A minibinder against a lipocalin-like protein from Bradyrhizobium

A tryptophan, set among valines and an isoleucine on a surface of β-strands, marked the site considered here on a lipocalin-like domain-containing protein from Bradyrhizobium. An 87-residue minibinder against this target was varied one mutation at a time, and each mutant was compared with the parent sequence, meaning the best design up to that point. All structures were modeled, and every effect on binding is a prediction rather than a measurement.

Target sequence: MAFPVNADPAVAEEAGQWFGRAVLVTLSNKSVKLENRADHTVSVTEYDGAVFNADGKPFLDKARYQVVDLTDAGTSSGGYKTFTEADGSKVFAKYVLKDAKLPELRGTFEFIGGTGKYAGITGRGDYHVVLISDTALWDELRGEYKIPGTVGRSRPDPAR

Starting binder: GRNRDIPFTKEEKMALKMLTKNRIIDLMKEFLNNDQDLIDELDKIVTKAIKGSKEAVDELRSIAYEVVTDDDTLENVMKLIELLDAL

Predicted structure:
Amino acid sequence: MAFPVNADPAVAEEAGQWFGRAVLVTLSNKSVKLENRADHTVSVTEYDGAVFNADGKPFLDKARYQVVDLTDAGTSSGGYKTFTEADGSKVFAKYVLKDAKLPELRGTFEFIGGTGKYAGITGRGDYHVVLISDTALWDELRGEYKIPGTVGRSRPDPAR
Amino acid sequence: GRNRDIPFTKEEKMALKMLTKNRIIDLMKEFLNNDQDLIDELDKIVTKAIKGSKEAVDELRSIAYEVVTDDDTLENVMKLIELLDAL
């Protein structure tokens, strides 16, 4: 009598393109005025929002989207993005403003890590923000991602 | 502002309304002594405002002015109410 041989599926590297769209509301803004030139402020702004992929693909679709923006007026602007999916898995990004024609802002982002199913994620892309009001913005994100696989490795763990 | 014509999808617009609602409630709940019955009544009023009731928007402004005693918090709440009214 022979038993069928079951093959354990390997988890392959996952890679793809991301076309995200999002809305965000401002949670807080703190600014400090500096006296070294006119209208010089340094500010931190927090946002909370949600992602709705334009193409319906699952990567970060419906994720909670949090932003911390760091702006040195007239000099630089950038910050950090945190995406959280319903299962608690997270993706982190760093972004940098490249061009501002208010109310439109454009820049780049890079994935700098993740948790859960996104452990080891890399990727990069471009963002396009439109400021809706003092308290809200719209964001469009286009990029690529790669999630490392576990292909070809199966390791028993007989110890704790 | 309200004269900005971004082509929101229905999902995006509803999400922005819900994010705004949640933020209004989060800012106001301590001024209701975290009383769940009062928070639930506030939730009903904000929900009517989301559905387009101008009476509910006016009621929400009135409640915020009466209840929120911190000037910075009140300013933030009022800005969120105006966003909600504009959506």
């Amino acid at each position: 009598m022979a038993f069928p041989v079951n093959a354990d599926p390997a988890v392959a590297e996952e890679a793809g393109q991301w076309f995200g769209r999002a809305v965000l509301v401002t949670l807080s803004n703190k600014s400090v005025k500096l006296e070294n030139r006119a209208d010089h402020t340094v500010s931190v702004t927090e946002y909370d929002g949600a992602v709705f992929n334009a193409d319906g693909k699952p990567f970060l679709d419906k994720a909670r989207y949090q932003v911390v923006d760091l702006t040195d007026a007239g000099t630089s602007s950038g910050g950090y993005k945190t995406f959280t999916e319903a299962d608690g898995s997270k993706v982190f990004a760093k972004y940098v403003l490249k061009d501002a024609k208010l109310p439109e802002l454009r820049g780049t982002f890079e994935f700098i890590g993740g948790t859960g199913k996104y452990a080891g994620i890399t990727g990069r892309g471009d963002y396009h923000v439109v400021l809706i009001s003092d308290t809200a913005l719209w964001d469009e994100l286009r990029g690529e991602y790669k999630i490392p696989g576990t292909v070809g490795r199966s390791r028993p763990d007989p110890a704790r | 502002g309200r004269n900005r014509d971004i082509p929101f999808t229905k999902e995006e617009k509803m999400a922005l309304k819900m994010l705004t609602k949640n933020r209004i409630i989060d800012l106001m709940k301590e001024f209701l002594n975290n009383d769940q019955d009062l928070i639930d009544e506030l939730d009903k009023i904000v929900t009517k405002a989301i559905k387009g009731s101008k009476e509910a928007v006016d009621e929400l402004r009135s409640i915020a002015y009466e209840v929120v005693t911190d000037d910075d918090t009140l300013e933030n709440v009022m800005k969120l109410i105006e966003l909600l009214d504009a959506l």

With aspartate in place of Leu16, in the binder's first helix, the modeled complex seemed far more loosely bound. The leucine had rested against target Val23, whereas the mutant could not be placed with confidence. A charge was probably costly beside that nonpolar side chain, and the parent sequence was kept.

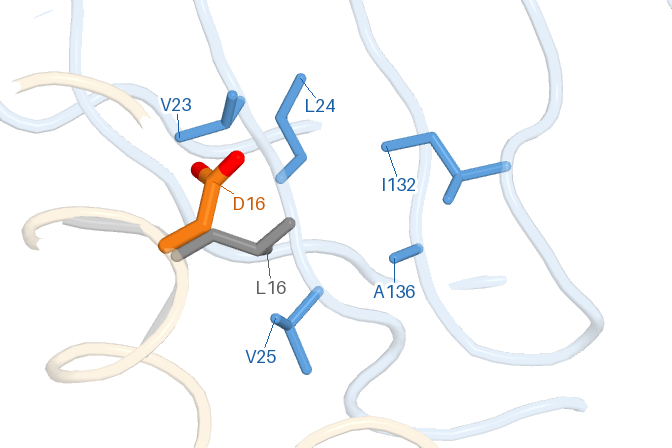
Aspartate (orange) in place of Leu16 (gray), laid onto the parent's pose, with target residues including Val23, Val25 and Ile132 in blue. Dashes in these pictures mark polar contacts in a single prediction; the discussion ignores those that don't recur across predictions.

Carrying isoleucine in place of Arg2, in the N-terminal loop, the binder was predicted to be far stronger than the parent sequence. The arginine had made no lasting contact. Isoleucine only grazed target Ile132 and Ser133, but the neighboring binder Asn3 gained a backbone-to-backbone hydrogen bond with Ile132, while binder Leu83 left target Ala136. The benefit may have come from settling the loop along the target strand. This mutant became the parent sequence.

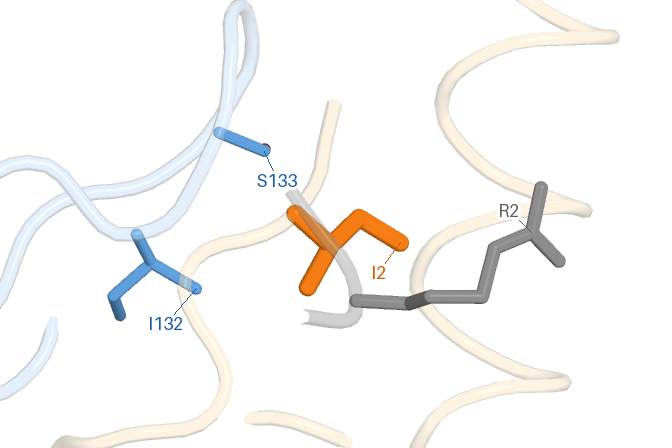
Isoleucine in place of Arg2, with target Ile132 and Ser133.

With glycine in place of Asn3, the binder was expected to grip the target less well. The asparagine had lain against target Ile132 and formed hydrogen bonds to the backbone there and at Leu131. Glycine held no steady contact, although binder Leu83 returned to target Ala136. Without the side chain, the loop presumably became too mobile to pair with the strand. Asn3 stayed.

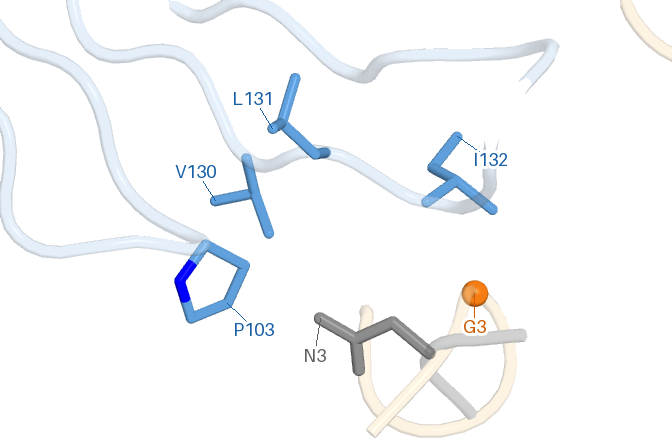
Glycine in place of Asn3, with target Val130, Leu131 and Ile132.

Arginine in place of Gly1 left predicted binding neither much stronger nor much weaker. Glycine had brushed target Ile132, Ser133 and Asp134, and arginine brushed only Ile132 and Ser133. The tip of the chain seemed to contribute little, and the mutation was not carried forward.

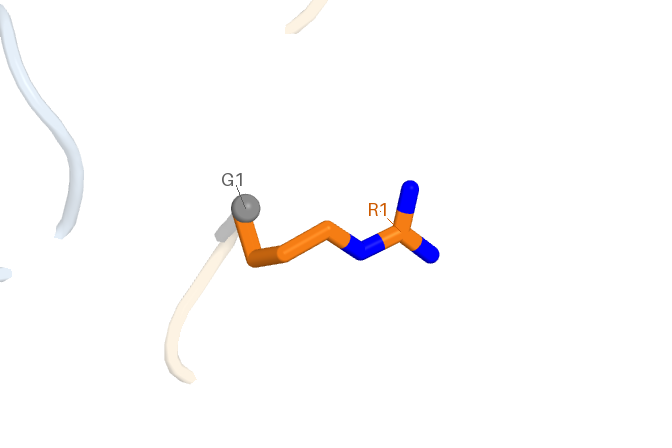
Arginine in place of Gly1, with no target residue near enough to be drawn.

Once methionine was introduced in place of Asn3, the computed interaction weakened. Methionine still touched target Ile132, and binder Leu83 again reached target Ala136, but the hydrogen bonds to Leu131 and Ile132 were gone. Together with the glycine mutant, this suggested that the position needed the amide of asparagine, which was retained.

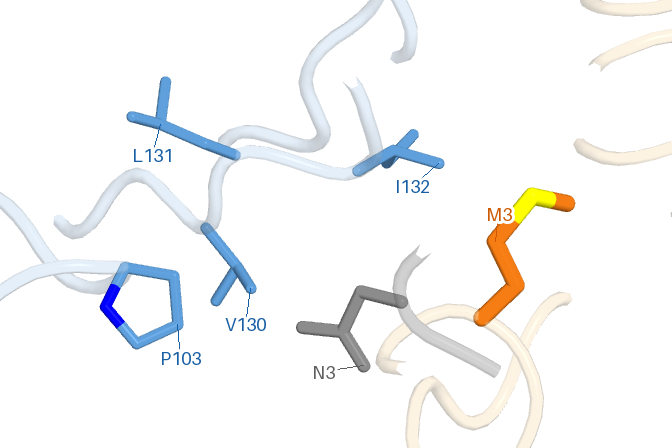
Methionine in place of Asn3, with target Val130, Leu131 and Ile132.

Modeling suggested that, with aspartate in place of Glu12, the binder lost a great deal of affinity. From the first helix, glutamate had formed a salt bridge with target Arg21, touched Val23 and hydrogen-bonded to Trp138. Aspartate merely leaned on Trp138. The binder shifted, making new contacts along the helix but losing others from its loop residues Ile6, Pro7 and Phe8. Since the charge was unchanged, the shorter reach was the likely cause. Glu12 was kept.

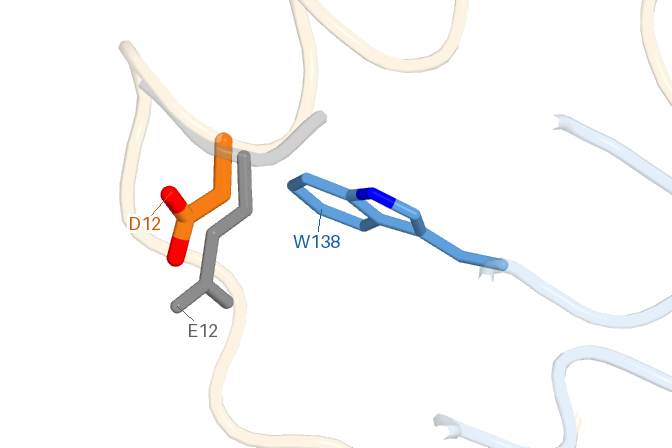
Aspartate in place of Glu12, with target Trp138 and the parent laid onto the mutant's pose.

With arginine in place of Ile6, the complex appeared much looser in the model. This loop isoleucine had nestled against target Val130, Ile132 and Trp138. Arginine still met Trp138 but pressed close to the like charge of target Arg21, and binder Asn3 lost its hold on the strand. Repulsion and poorer nonpolar packing probably both contributed, and the mutant was set aside.

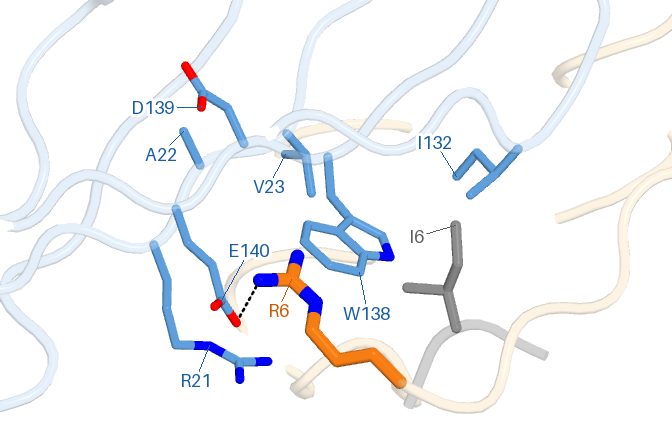
Arginine in place of Ile6, with target Arg21, Ile132 and Trp138.

Carrying alanine in place of Leu19, the binder was predicted to be far weaker than the parent sequence. The leucine, on the first helix, had spanned target Val23, Val25 and Gly49. Alanine reached only Val25, and binder Glu12 also lost touch with Val23. A methyl group was apparently too small to cover this patch, so leucine remained.

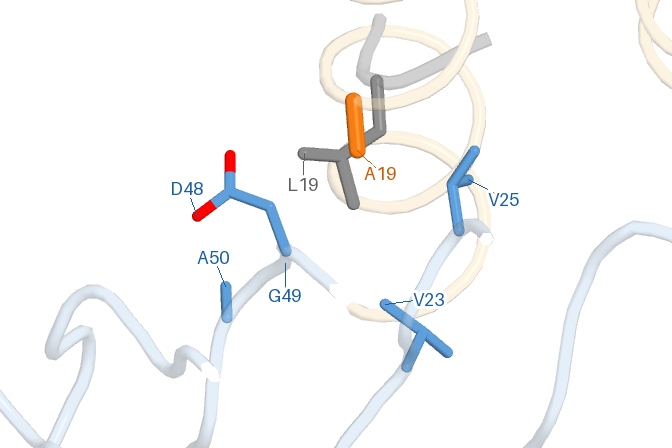
Alanine in place of Leu19, with target Val23, Val25 and Gly49.

With leucine in place of Arg23, farther along the same helix, the binder's computed grip was much poorer. Arginine had lain against target Leu27 and hydrogen-bonded to its backbone. A leucine side chain cannot make that bond, which may explain the result, though the mutant gave no reliable arrangement to inspect. Arg23 was retained.

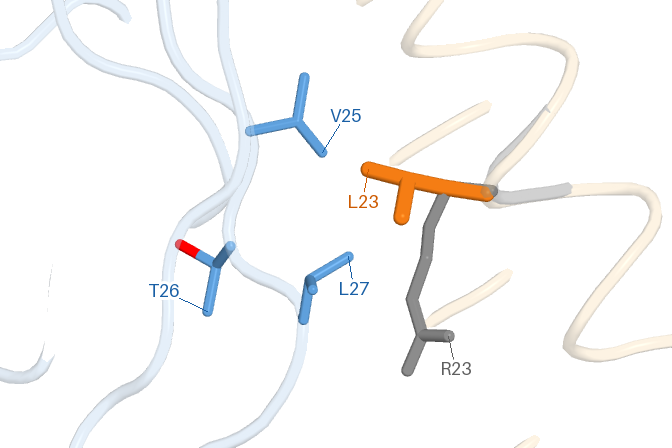
Leucine in place of Arg23, laid onto the parent's pose, with target Val25, Thr26 and Leu27.

The predicted effect of isoleucine in place of Leu16 was much weaker binding. Both isomers touched target Val23, although binder Leu19 now lost its own contact with that valine. Branching near the backbone may have disturbed the fit of the helix, but the contacts hardly explained so large an effect. The parent sequence stood.

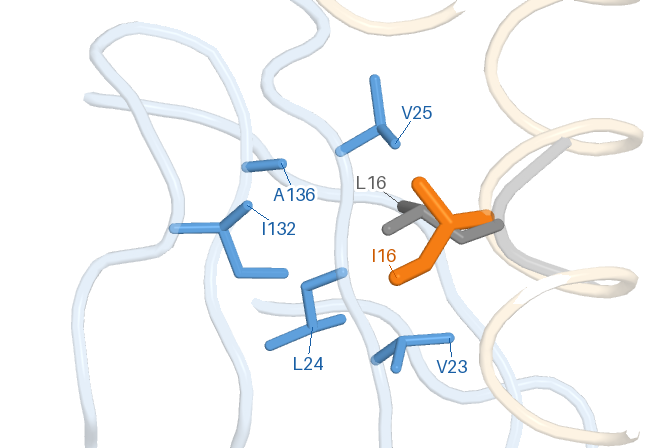
Isoleucine in place of Leu16, with target Val23, Val25 and Ile132.

Once tryptophan was put in place of Leu19, the modeled interaction weakened sharply. The ring lay against target Asp48, Gly49 and Ala50, giving up leucine's contacts with Val23 and Val25. The binder moved, and its Asn3 lost the hydrogen bonds to the target strand. Tryptophan seemed too large where alanine had been too small, and leucine was kept.

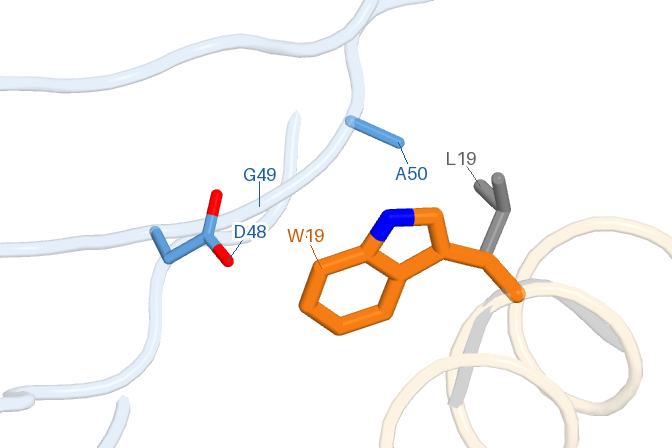
Tryptophan in place of Leu19, with target Asp48, Gly49 and Ala50 and the parent laid onto the mutant's pose.

Modeling suggested that, with asparagine in place of Leu80, the binder gained affinity. Either residue, on the fourth helix, rested on target Thr135, but in the mutant binder Leu16 also reached target Ile132. An amide may suit the partly polar threonine better, although no hydrogen bond between them was seen. This mutant became the parent sequence.

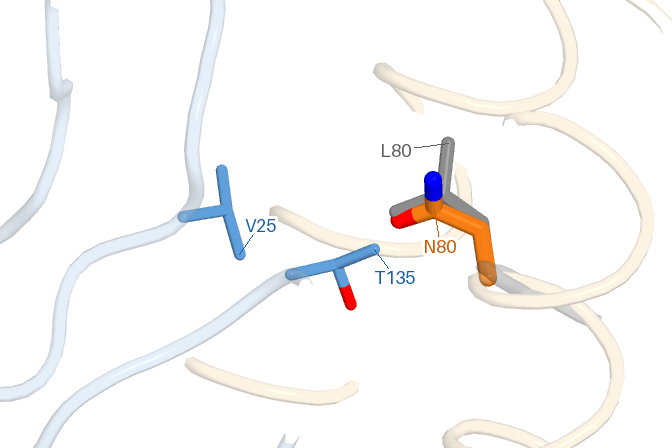
Asparagine in place of Leu80, with target Val25 and Thr135.

With threonine in place of the new Asn80, the predicted complex was far more loosely bound. Contact with target Thr135 became marginal, and binder Arg23 no longer rested on target Val25. Polarity alone was evidently not enough, perhaps because threonine lacked the reach of asparagine and leucine. Asn80 stayed.

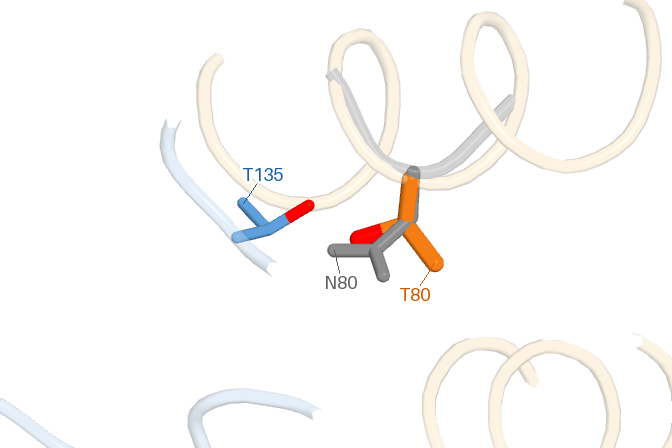
Threonine in place of Asn80, with target Thr135.

Carrying tyrosine in place of Lys79, also on the fourth helix, the binder was expected to be weaker than the parent sequence. Both side chains lay against target loop residues Asp134 and Thr135, but only lysine formed a salt bridge with Asp134. The missing charge probably accounted for the difference, and lysine was kept.

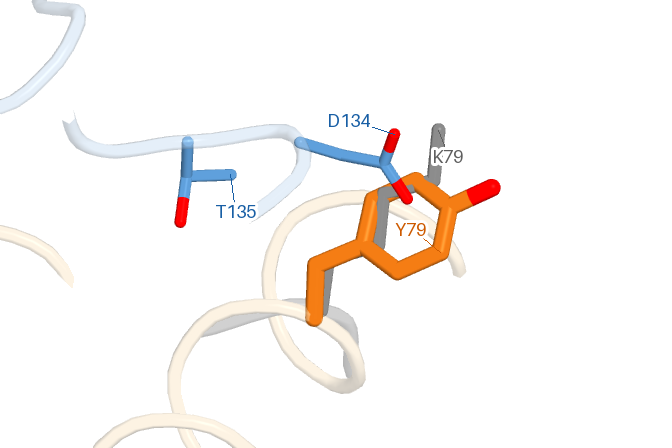
Tyrosine in place of Lys79, with target Asp134 and Thr135.

With alanine in place of Ile6, the binder gripped less well in the model. Isoleucine's packing against target Val130, Ile132 and Trp138 dwindled to a light touch on Ile132, and binder Leu16 exchanged target Ile132 for Ala136. The penalty was likely due to lost nonpolar contact, and the mutation was dropped.

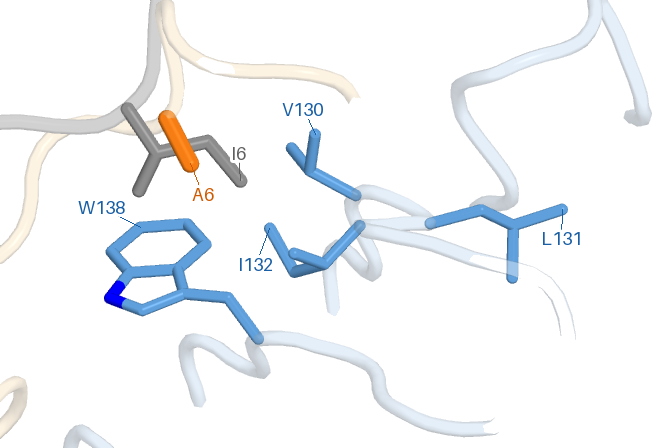
Alanine in place of Ile6, with target Val130, Ile132 and Trp138.

The best design of the series carried isoleucine in place of Arg2 and asparagine in place of Leu80. It was predicted to bind far better than the starting binder, and its interface was modeled with confidence.

Final binder: GINRDIPFTKEEKMALKMLTKNRIIDLMKEFLNNDQDLIDELDKIVTKAIKGSKEAVDELRSIAYEVVTDDDTLENVMKNIELLDAL

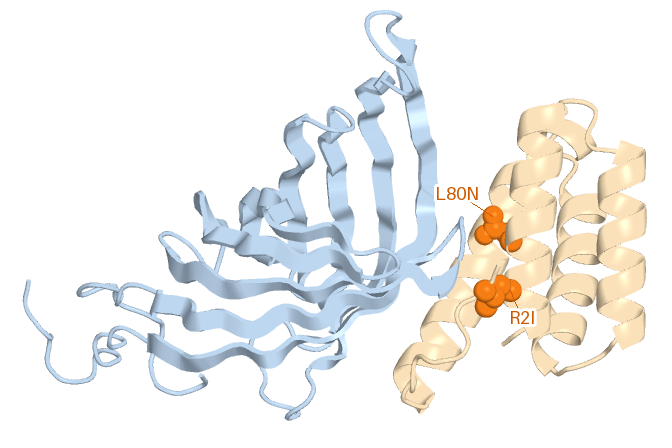
The whole final complex, with the target pale blue, the binder pale orange, and binder Ile2 and Asn80 as orange spheres.

Overall, the predictions favored a binder that covered the target's strands with closely fitted nonpolar side chains. Binder Ile6 and Phe8 lay over target Ile132 and Trp138, while Leu16 and Leu19 met target Val23 and Ala15 met target Phe52. Around this core, the binder's Asn3 and Arg23 hydrogen-bonded to the target backbone, and its Glu11, Glu12 and Lys79 paired with target Lys62, Arg21 and Asp134, respectively. Of these binder residues, Phe8, Glu11 and Ala15 were never varied. At the margins, the models preferred isoleucine to arginine at binder position 2, and asparagine to leucine or threonine at position 80. They disfavored charge at positions 6 and 16, a much smaller side chain at 6 or 19, a much larger one at 19, and even isoleucine at 16, as well as replacements at 3, 12, 23 and 79 that removed a polar anchor or shortened its reach.